# Designing a minibinder against a bacterial glyoxalase

The target is a bacterial glyoxalase: MKRIAVLLSGSGVFDGSEIHESVLALLAIQEKGATYQCFAPDRTQLHVVNHLTGEVAEGESRNCLVEAARIARGEILPITQLHAADFDALVVPGGFGAAKNLCDFALSGSECQVSDDVMAVALAFAQAGKPCGYLCIAPMMLPRIYGEGVQGTIGNDHDTASAFNAMGGRHVECAVEQIHVDVDHKVVTTPAYMLAKSLPEAAAGIRALVSQVIKLCY

The starting minibinder: DEEEKRKKLKELVKELAEKAVDGKTTKNETMTALREAADNGNEAQLLFMAFLRLVKRLRRERARR

Here is the predicted structure of the unmutated complex.
């Protein structure tokens, strides 16, 4: 039975983890007979966003771990307890919290840095040769983690793909239901809500990604 | 036309960033404008991130003078 670490960045597409992507990934893991444990940083979110308006709620503060617990139904640990030795793979759902709370891509674009706590975990999985899956905008962290030539997809957004390439990655354009596998790095990516216009569209790519990540554990 | 749409959105982001640096608009007023121009909420958030980066760059450029 494979054990999958799932790294969340809060709860909600505009300021945390994309809820649909997160739940669909958890579902796909269990459908494949694997188990999962959720993790998130125990620190303040960059933004609190009113999801009805898209506006930043100035003066509000929320904690990534506390919010991500809403997705995990309370079964979540701080990222500082995520040890790669305890897991067979890592899956990172998207949402703009990945670009705000796991790295600073939202503020720095192609000059972004991955947060120290996230980098420590991601490098541990990479160095152990363990497969990882990144959804939606989360692949923007890959060039920092894996270095020059890492392959991934965020779908087809021109400016985001250009930034991925500028950071040293190799963007591969994918349709919503497709995944891309960087075989050398054992990294799987899929567009999810960078392209999806419905739950079934998001589910198709996410289920394929999770299936491939679990396959790569063997 | 997708290229023409992308060009128009970039010009809007530039206009909004210049207004913000001049103190003529707020982040919420900016998001309202971006939401009206974007096809969906994800696109509006991508444009808002581009706006934030441009404001940061413009403020840095003005501070260097």
């Amino acid at each position: 039975m494979k054990r999958i670490a799932v790294l969340l960045s809060g709860s909600g597409v505009f300021d945390g983890s994309e809820i649909h992507e997160s739940v669909l990934a958890l579902l796909a893991i269990q459908e494949k007979g694997a188990t999962y444990q959720c993790f998130a940083p125990d620190r303040t979110q960059l933004h609190v966003v009113n999801h009805l308006t898209g506006e930043v709620a100035e003066g509000e503060s929320r904690n990534c771990l506390v919010e991500a617990a809403r997705i995990a139904r309370g079964e979540i640990l701080p990222i500082t307890q995520l040890h790669a030795a305890d897991f067979d793979a890592l899956v990172v759902p998207g949402g703009f919290g990945a670009a705000k709370n796991l790295c600073d891509f939202a503020l720095s674009g192609s000059e972004c840095q991955v947060s120290d706590d996230v980098m420590a975990v991601a490098l541990a999985f990479a160095q152990a040769g363990k497969p990882c899956g990144y959804l939606c905008i989360a692949p923007m962290m890959l060039p920092r983690i894996y270095g020059e030539g890492v392959q991934g997809t965020i779908g087809n957004d021109h400016d985001t793909a250009s930034a991925f390439n500028a950071m040293g990655g190799r963007h591969v354009e994918c349709a919503v239901e497709q995944i891309h596998v960087d075989v050398d790095h054992k990294v799987v990516t899929t567009p999810a809500y960078m392209l999806a216009k419905s739950l079934p569209e998001a589910a198709a790519g996410i289920r394929a990604l999770v299936s491939q990540v679990i396959k790569l554990c063997y | 036309d997708e290229e023409e749409k992308r060009k128009k959105l970039k010009e809007l982001v530039k206009e909004l960033a210049e207004k913000a640096v001049d103190g003529k608009t707020t982040k919420n007023e900016t998001m309202t404008a971006l939401r009206e121009a974007a096809d969906n909420g994800n696109e509006a958030q991508l444009l808002f991130m581009a706006f934030l980066r441009l404001v940061k760059r413009l403020r840095r450029e003005r501070a260097r003078r």

All structures and binding effects here are computed estimates that only experiments could confirm.

## Helix 3 and the target's F105–G109 stretch

The first step makes G41P and R53Q in the binder's helix 3, and is expected to enhance affinity. P41, like the glycine, only grazes target F14. Q53 keeps arginine's hydrogen bond to the target's F105 backbone but drops the one to A106. Meanwhile, binder L46, M49 and K56 gain contacts with target M194, I137 and S108, respectively, suggesting a better-seated helix. This design becomes the parent, the base for further changes.

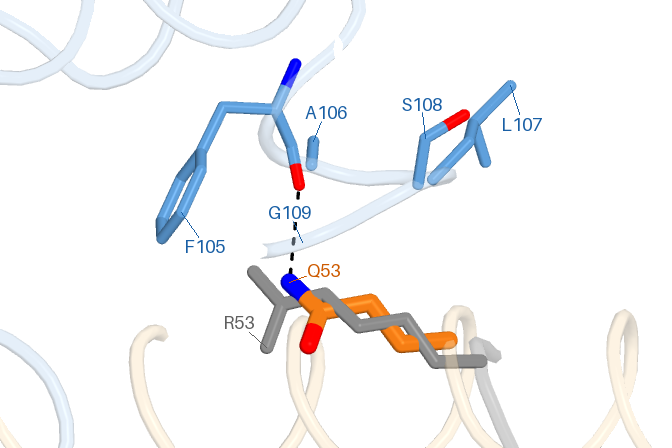
R53Q beside target F105–G109, with the old side chain gray, the new one orange and target residues blue. Throughout, dashed lines are the polar contacts of just the one model drawn; the description keeps to bonds found in a majority of the models.

Pairing L52M with the reversal Q53R is expected to reduce affinity sharply. M52 adds target H47 to its L107 contact, and R53 regains the bond to target A106. However, the new packing against target M194 and I137 disappears, which may outweigh those gains. The parent stays.

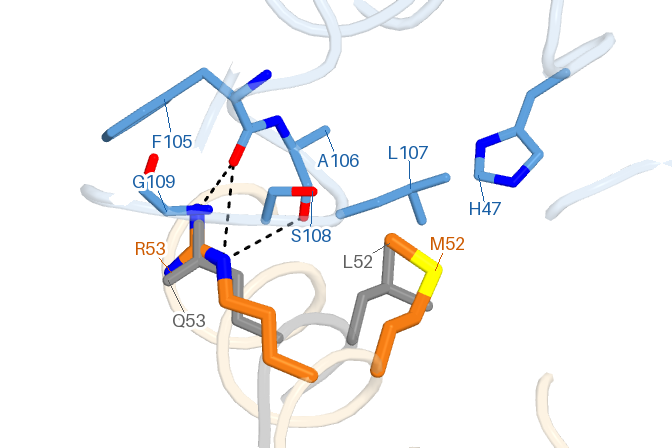
Q53R and L52M near target H47 and F105–G109.

## Around the target's F96

With R35N in helix 2 and L46A in helix 3, predicted affinity falls steeply. The parent's R35 bonds to target T53 and E55, while L46 lies against target F96 and M194. Shorter side chains could forfeit both grips, but the variant cannot be placed reliably enough to tell. Neither change is kept.

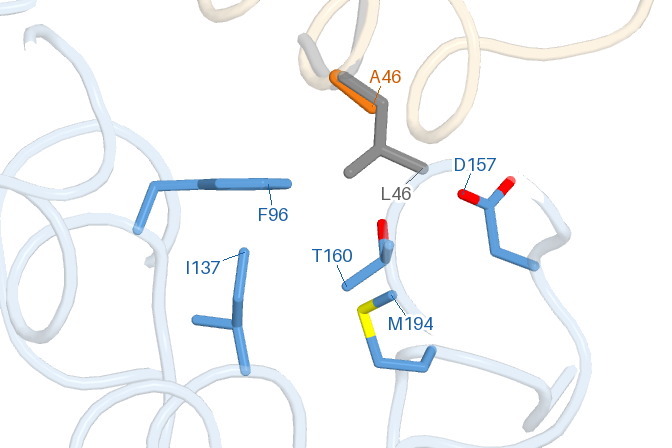
L46A, with the variant laid onto the parent's pose, near target F96, I137 and M194.

Q45H and A50R, both in helix 3, are expected to enhance affinity. H45 still touches target F14 and F96, and trades a hydrogen bond to the target's G54 backbone for bonds to its F14 backbone and K100. Where alanine had no steady contact, the positive R50 forms salt bridges with target D157 and D159. Both changes carry forward.

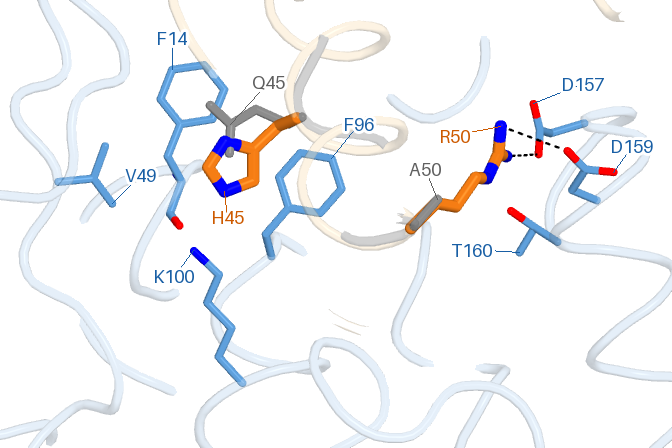
Q45H and A50R with target F14, F96, K100, D157 and D159.

Next come T32R, N42F and M49I, which together should enhance predicted affinity. R32 turns a glancing contact with target E55 into a salt bridge. F42 gives up a hydrogen bond to the target's Y193 backbone and nestles among its V13, F96, C136, Y193 and M194, a largely hydrophobic setting that suits a phenyl ring. I49 keeps methionine's contacts except target A99. This is the new parent, though the credit cannot be divided.

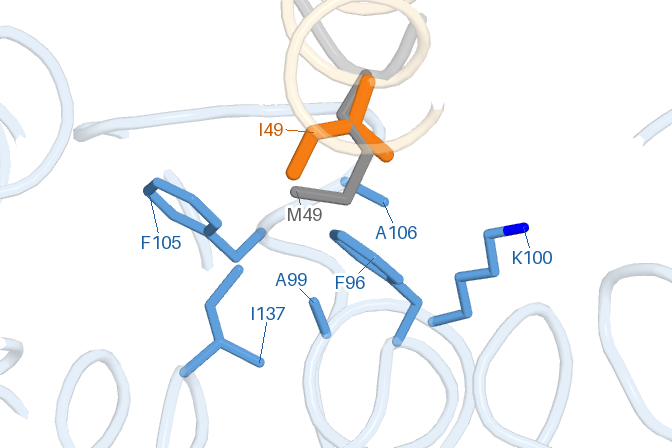
M49I among target F96, A99, F105 and A106.

R35N with H45F is expected to reduce affinity. N35 bonds to the target backbone at T53 instead of L52. F45 packs broadly but cannot make histidine's hydrogen bonds to target F14 and K100, a plausible cost, and binder P41 and F48 lose contacts too. The parent is retained.

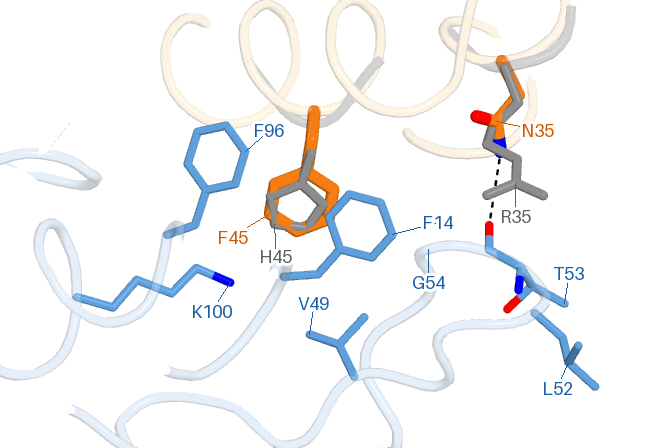
H45F and R35N near target F14, L52, T53 and K100.

A large drop in predicted affinity follows F42I and Q53F. The smaller I42 gains target F14 but no longer reaches C136, Y193 or M194, and F53 cannot hydrogen-bond to the target's F105 backbone. Either loss could matter, and both changes are dropped.

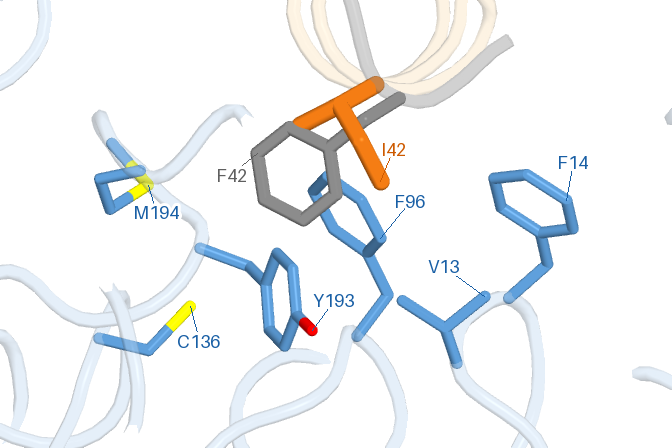
F42I among target V13, F96, C136, Y193 and M194.

Combining F42E, L46S and I49F along helix 3 is expected to reduce affinity greatly. E42 and S46 merely brush target F96, probably leaving a hydrophobic patch poorly covered. F49 reaches further, to target A99, K100 and I137, without making up the difference. The parent stands.

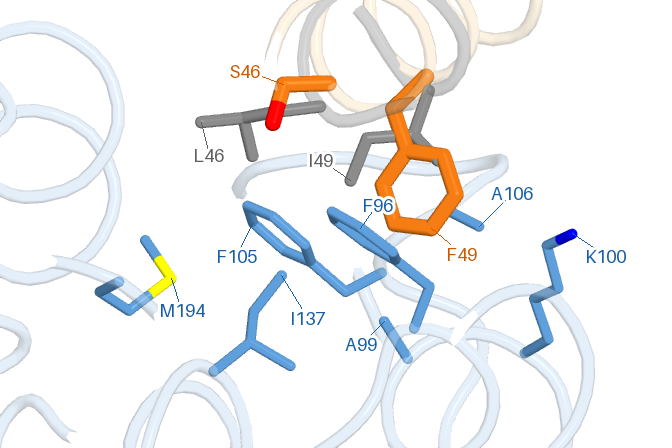
I49F and L46S near target F96, K100, I137 and M194.

I49F returns alongside N28D in helix 2, and predicted affinity is again much lower. D28 loses asparagine's bond to the target's V56 backbone and puts a negative charge beside target E55. F49 touches more than isoleucine does, but binder L46 loses target M194, hinting that the ring disturbs neighboring packing. The pair is set aside.

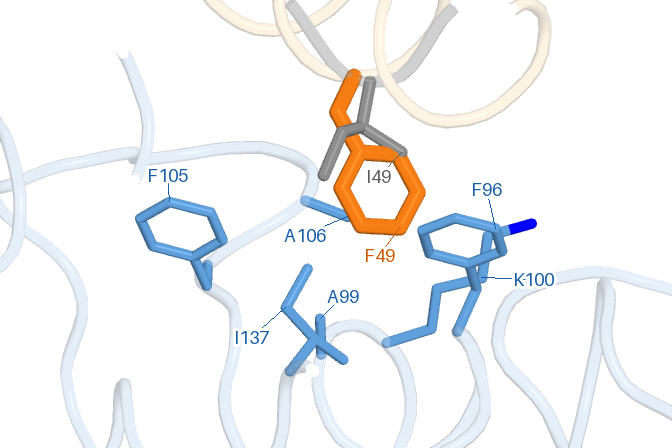
I49F among target F96, A99, K100, F105 and I137.

## Polar contacts and the flanks

R6N in helix 1 and H45E in helix 3 are expected to leave affinity about the same. N6 loses only a faint contact with target H158. E45 replaces histidine's hydrogen bonds with a salt bridge to target K100, possibly an even trade. The parent keeps R6 and H45.

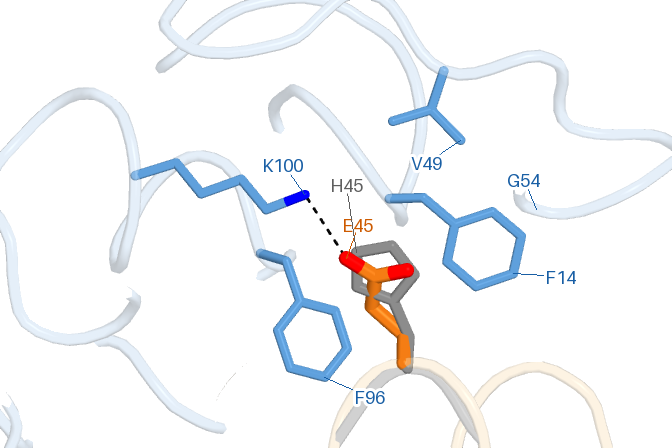
H45E beside target F14, F96 and K100.

Toward the end of helix 3, Q53Y, K56F and R60L are expected to reduce affinity. Hydrogen bonds to target F105 and S108 vanish, as does the salt bridge with target E111. The new rings still touch the target, but this edge seems to prefer polar partners. None is adopted.

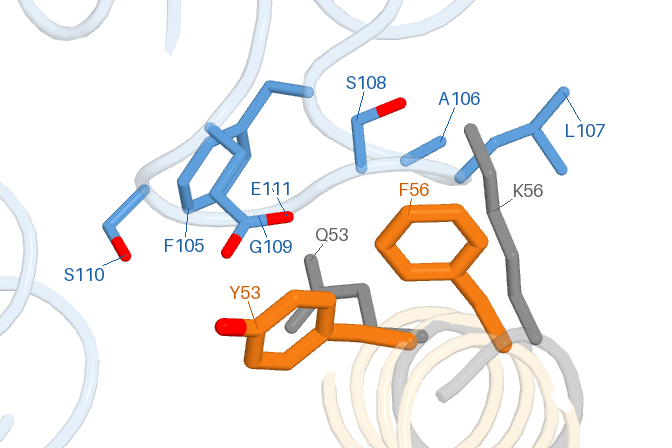
Q53Y and K56F along target F105–E111.

Predicted affinity declines with R6Y, F42V and H45Y. Y6 gains hydrogen bonds to target H158 and D159, while Y45 keeps the bond to target K100 but not the one to F14. The small V42 retains only target F96 from phenylalanine's pocket, a likely cost. The parent is unchanged.

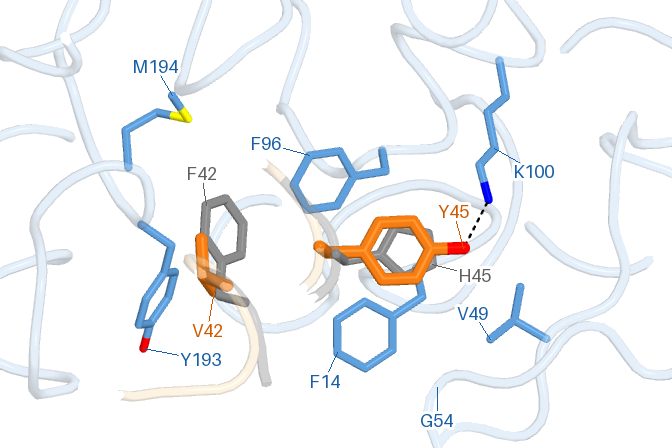
H45Y and F42V near target F14, F96, K100, Y193 and M194.

K27R in helix 2 and R50Y in helix 3 make little difference to expected affinity. R27 firms up a marginal contact into a salt bridge with target E58. In this parent R50 simply rests against target D159, and Y50 adds contact with target F105 and hydrogen bonding to T160. The contacts do not explain the lack of gain, and the parent stays.

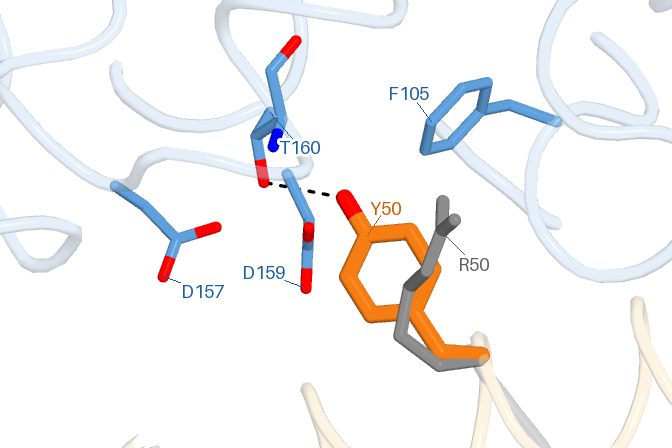
R50Y beside target F105, D157, D159 and T160.

The step making R50K and Q53R is expected to reduce affinity. K50 forms salt bridges with target D157 and D159, but R53 here lacks glutamine's bond to the target's F105 backbone. This fits the earlier hints that glutamine suits position 53 better, although no step isolates it. Both changes are discarded.

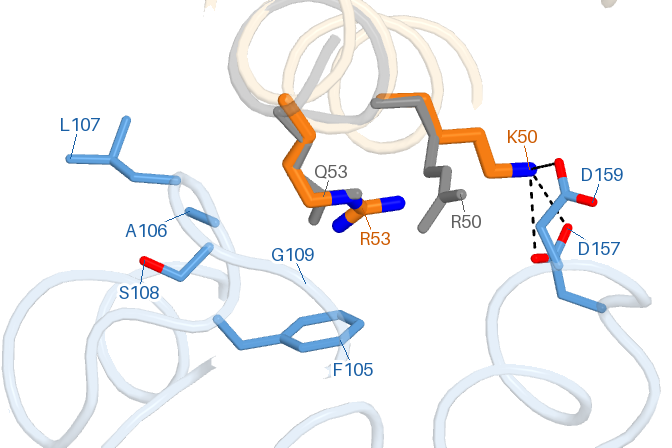
Q53R and R50K near target F105–G109, D157 and D159.

## Helix 2 and the target's E55 loop

K27R, M31Q and L52F together lower predicted affinity. R27 again pairs with target E58, and F52, in helix 3, adds target H47. Where methionine packed against the loop, Q31 hydrogen-bonds to the target backbone at G54 and V56. Binder N28 and R35 lose their own backbone bonds, however, so the new bonds may just displace old ones. The parent remains.

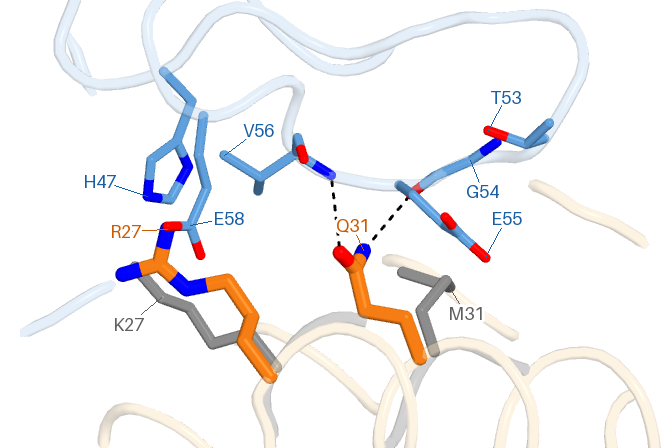
M31Q and K27R beside target G54, E55, V56 and E58.

M31R with L46V is expected to reduce affinity substantially. R31 loses target G54 and, along with R35, forms a salt bridge to target E55. Binder P41 gains loop contacts while N28 and R32 lose some, suggesting a shifted fit. The shorter V46 also fails to reach target M194. Neither change is taken up.

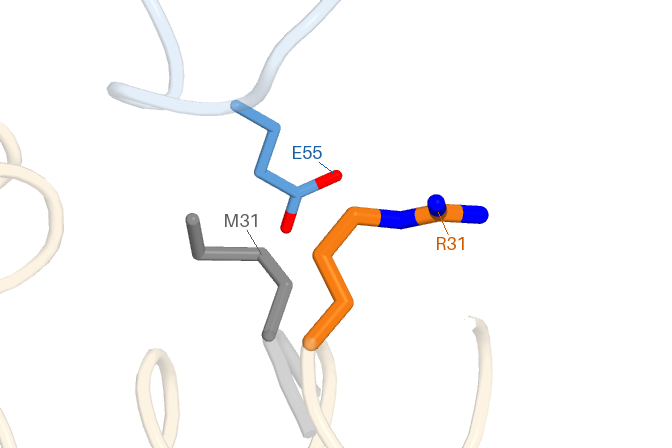
M31R beside target E55, with the old binder laid onto the new pose.

## The whole interface

The best design carries T32R, G41P, N42F, Q45H, M49I, A50R and R53Q. Its interface is modelled with confidence, and its predicted affinity is far above that of the start.

Its sequence: DEEEKRKKLKELVKELAEKAVDGKTTKNETMRALREAADNPFEAHLLFIRFLQLVKRLRRERARR

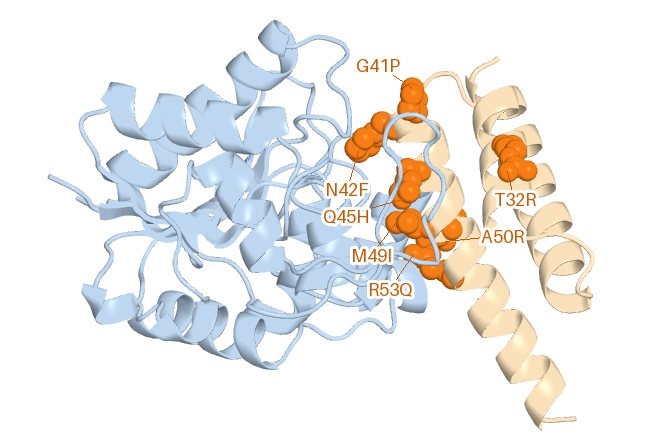
The final complex, with the target pale blue, the binder pale orange and side chains that differ from the start as orange spheres.

The predictions favor a hydrophobic core on helix 3 around target F96: a phenyl ring at binder position 42, leucine at 46 to reach target M194, and a compact isoleucine at 49. Beside it, they favor a polar partner for target K100 at position 45, such as histidine or glutamate, and glutamine at 53 for the target's F105 backbone. Binder K56 and R60 meet the polar edge, while N28, M31, R32 and R35 hold the target's E55 loop. Positions 6, 27 and 50 appear more tolerant.

Since the changes come in groups, each preference is an inference. Still, the predictions argue against shrinking 42 or 46, placing bulky rings at 49 or 53, putting negative charge beside target E55, and adding contacts at the expense of established ones.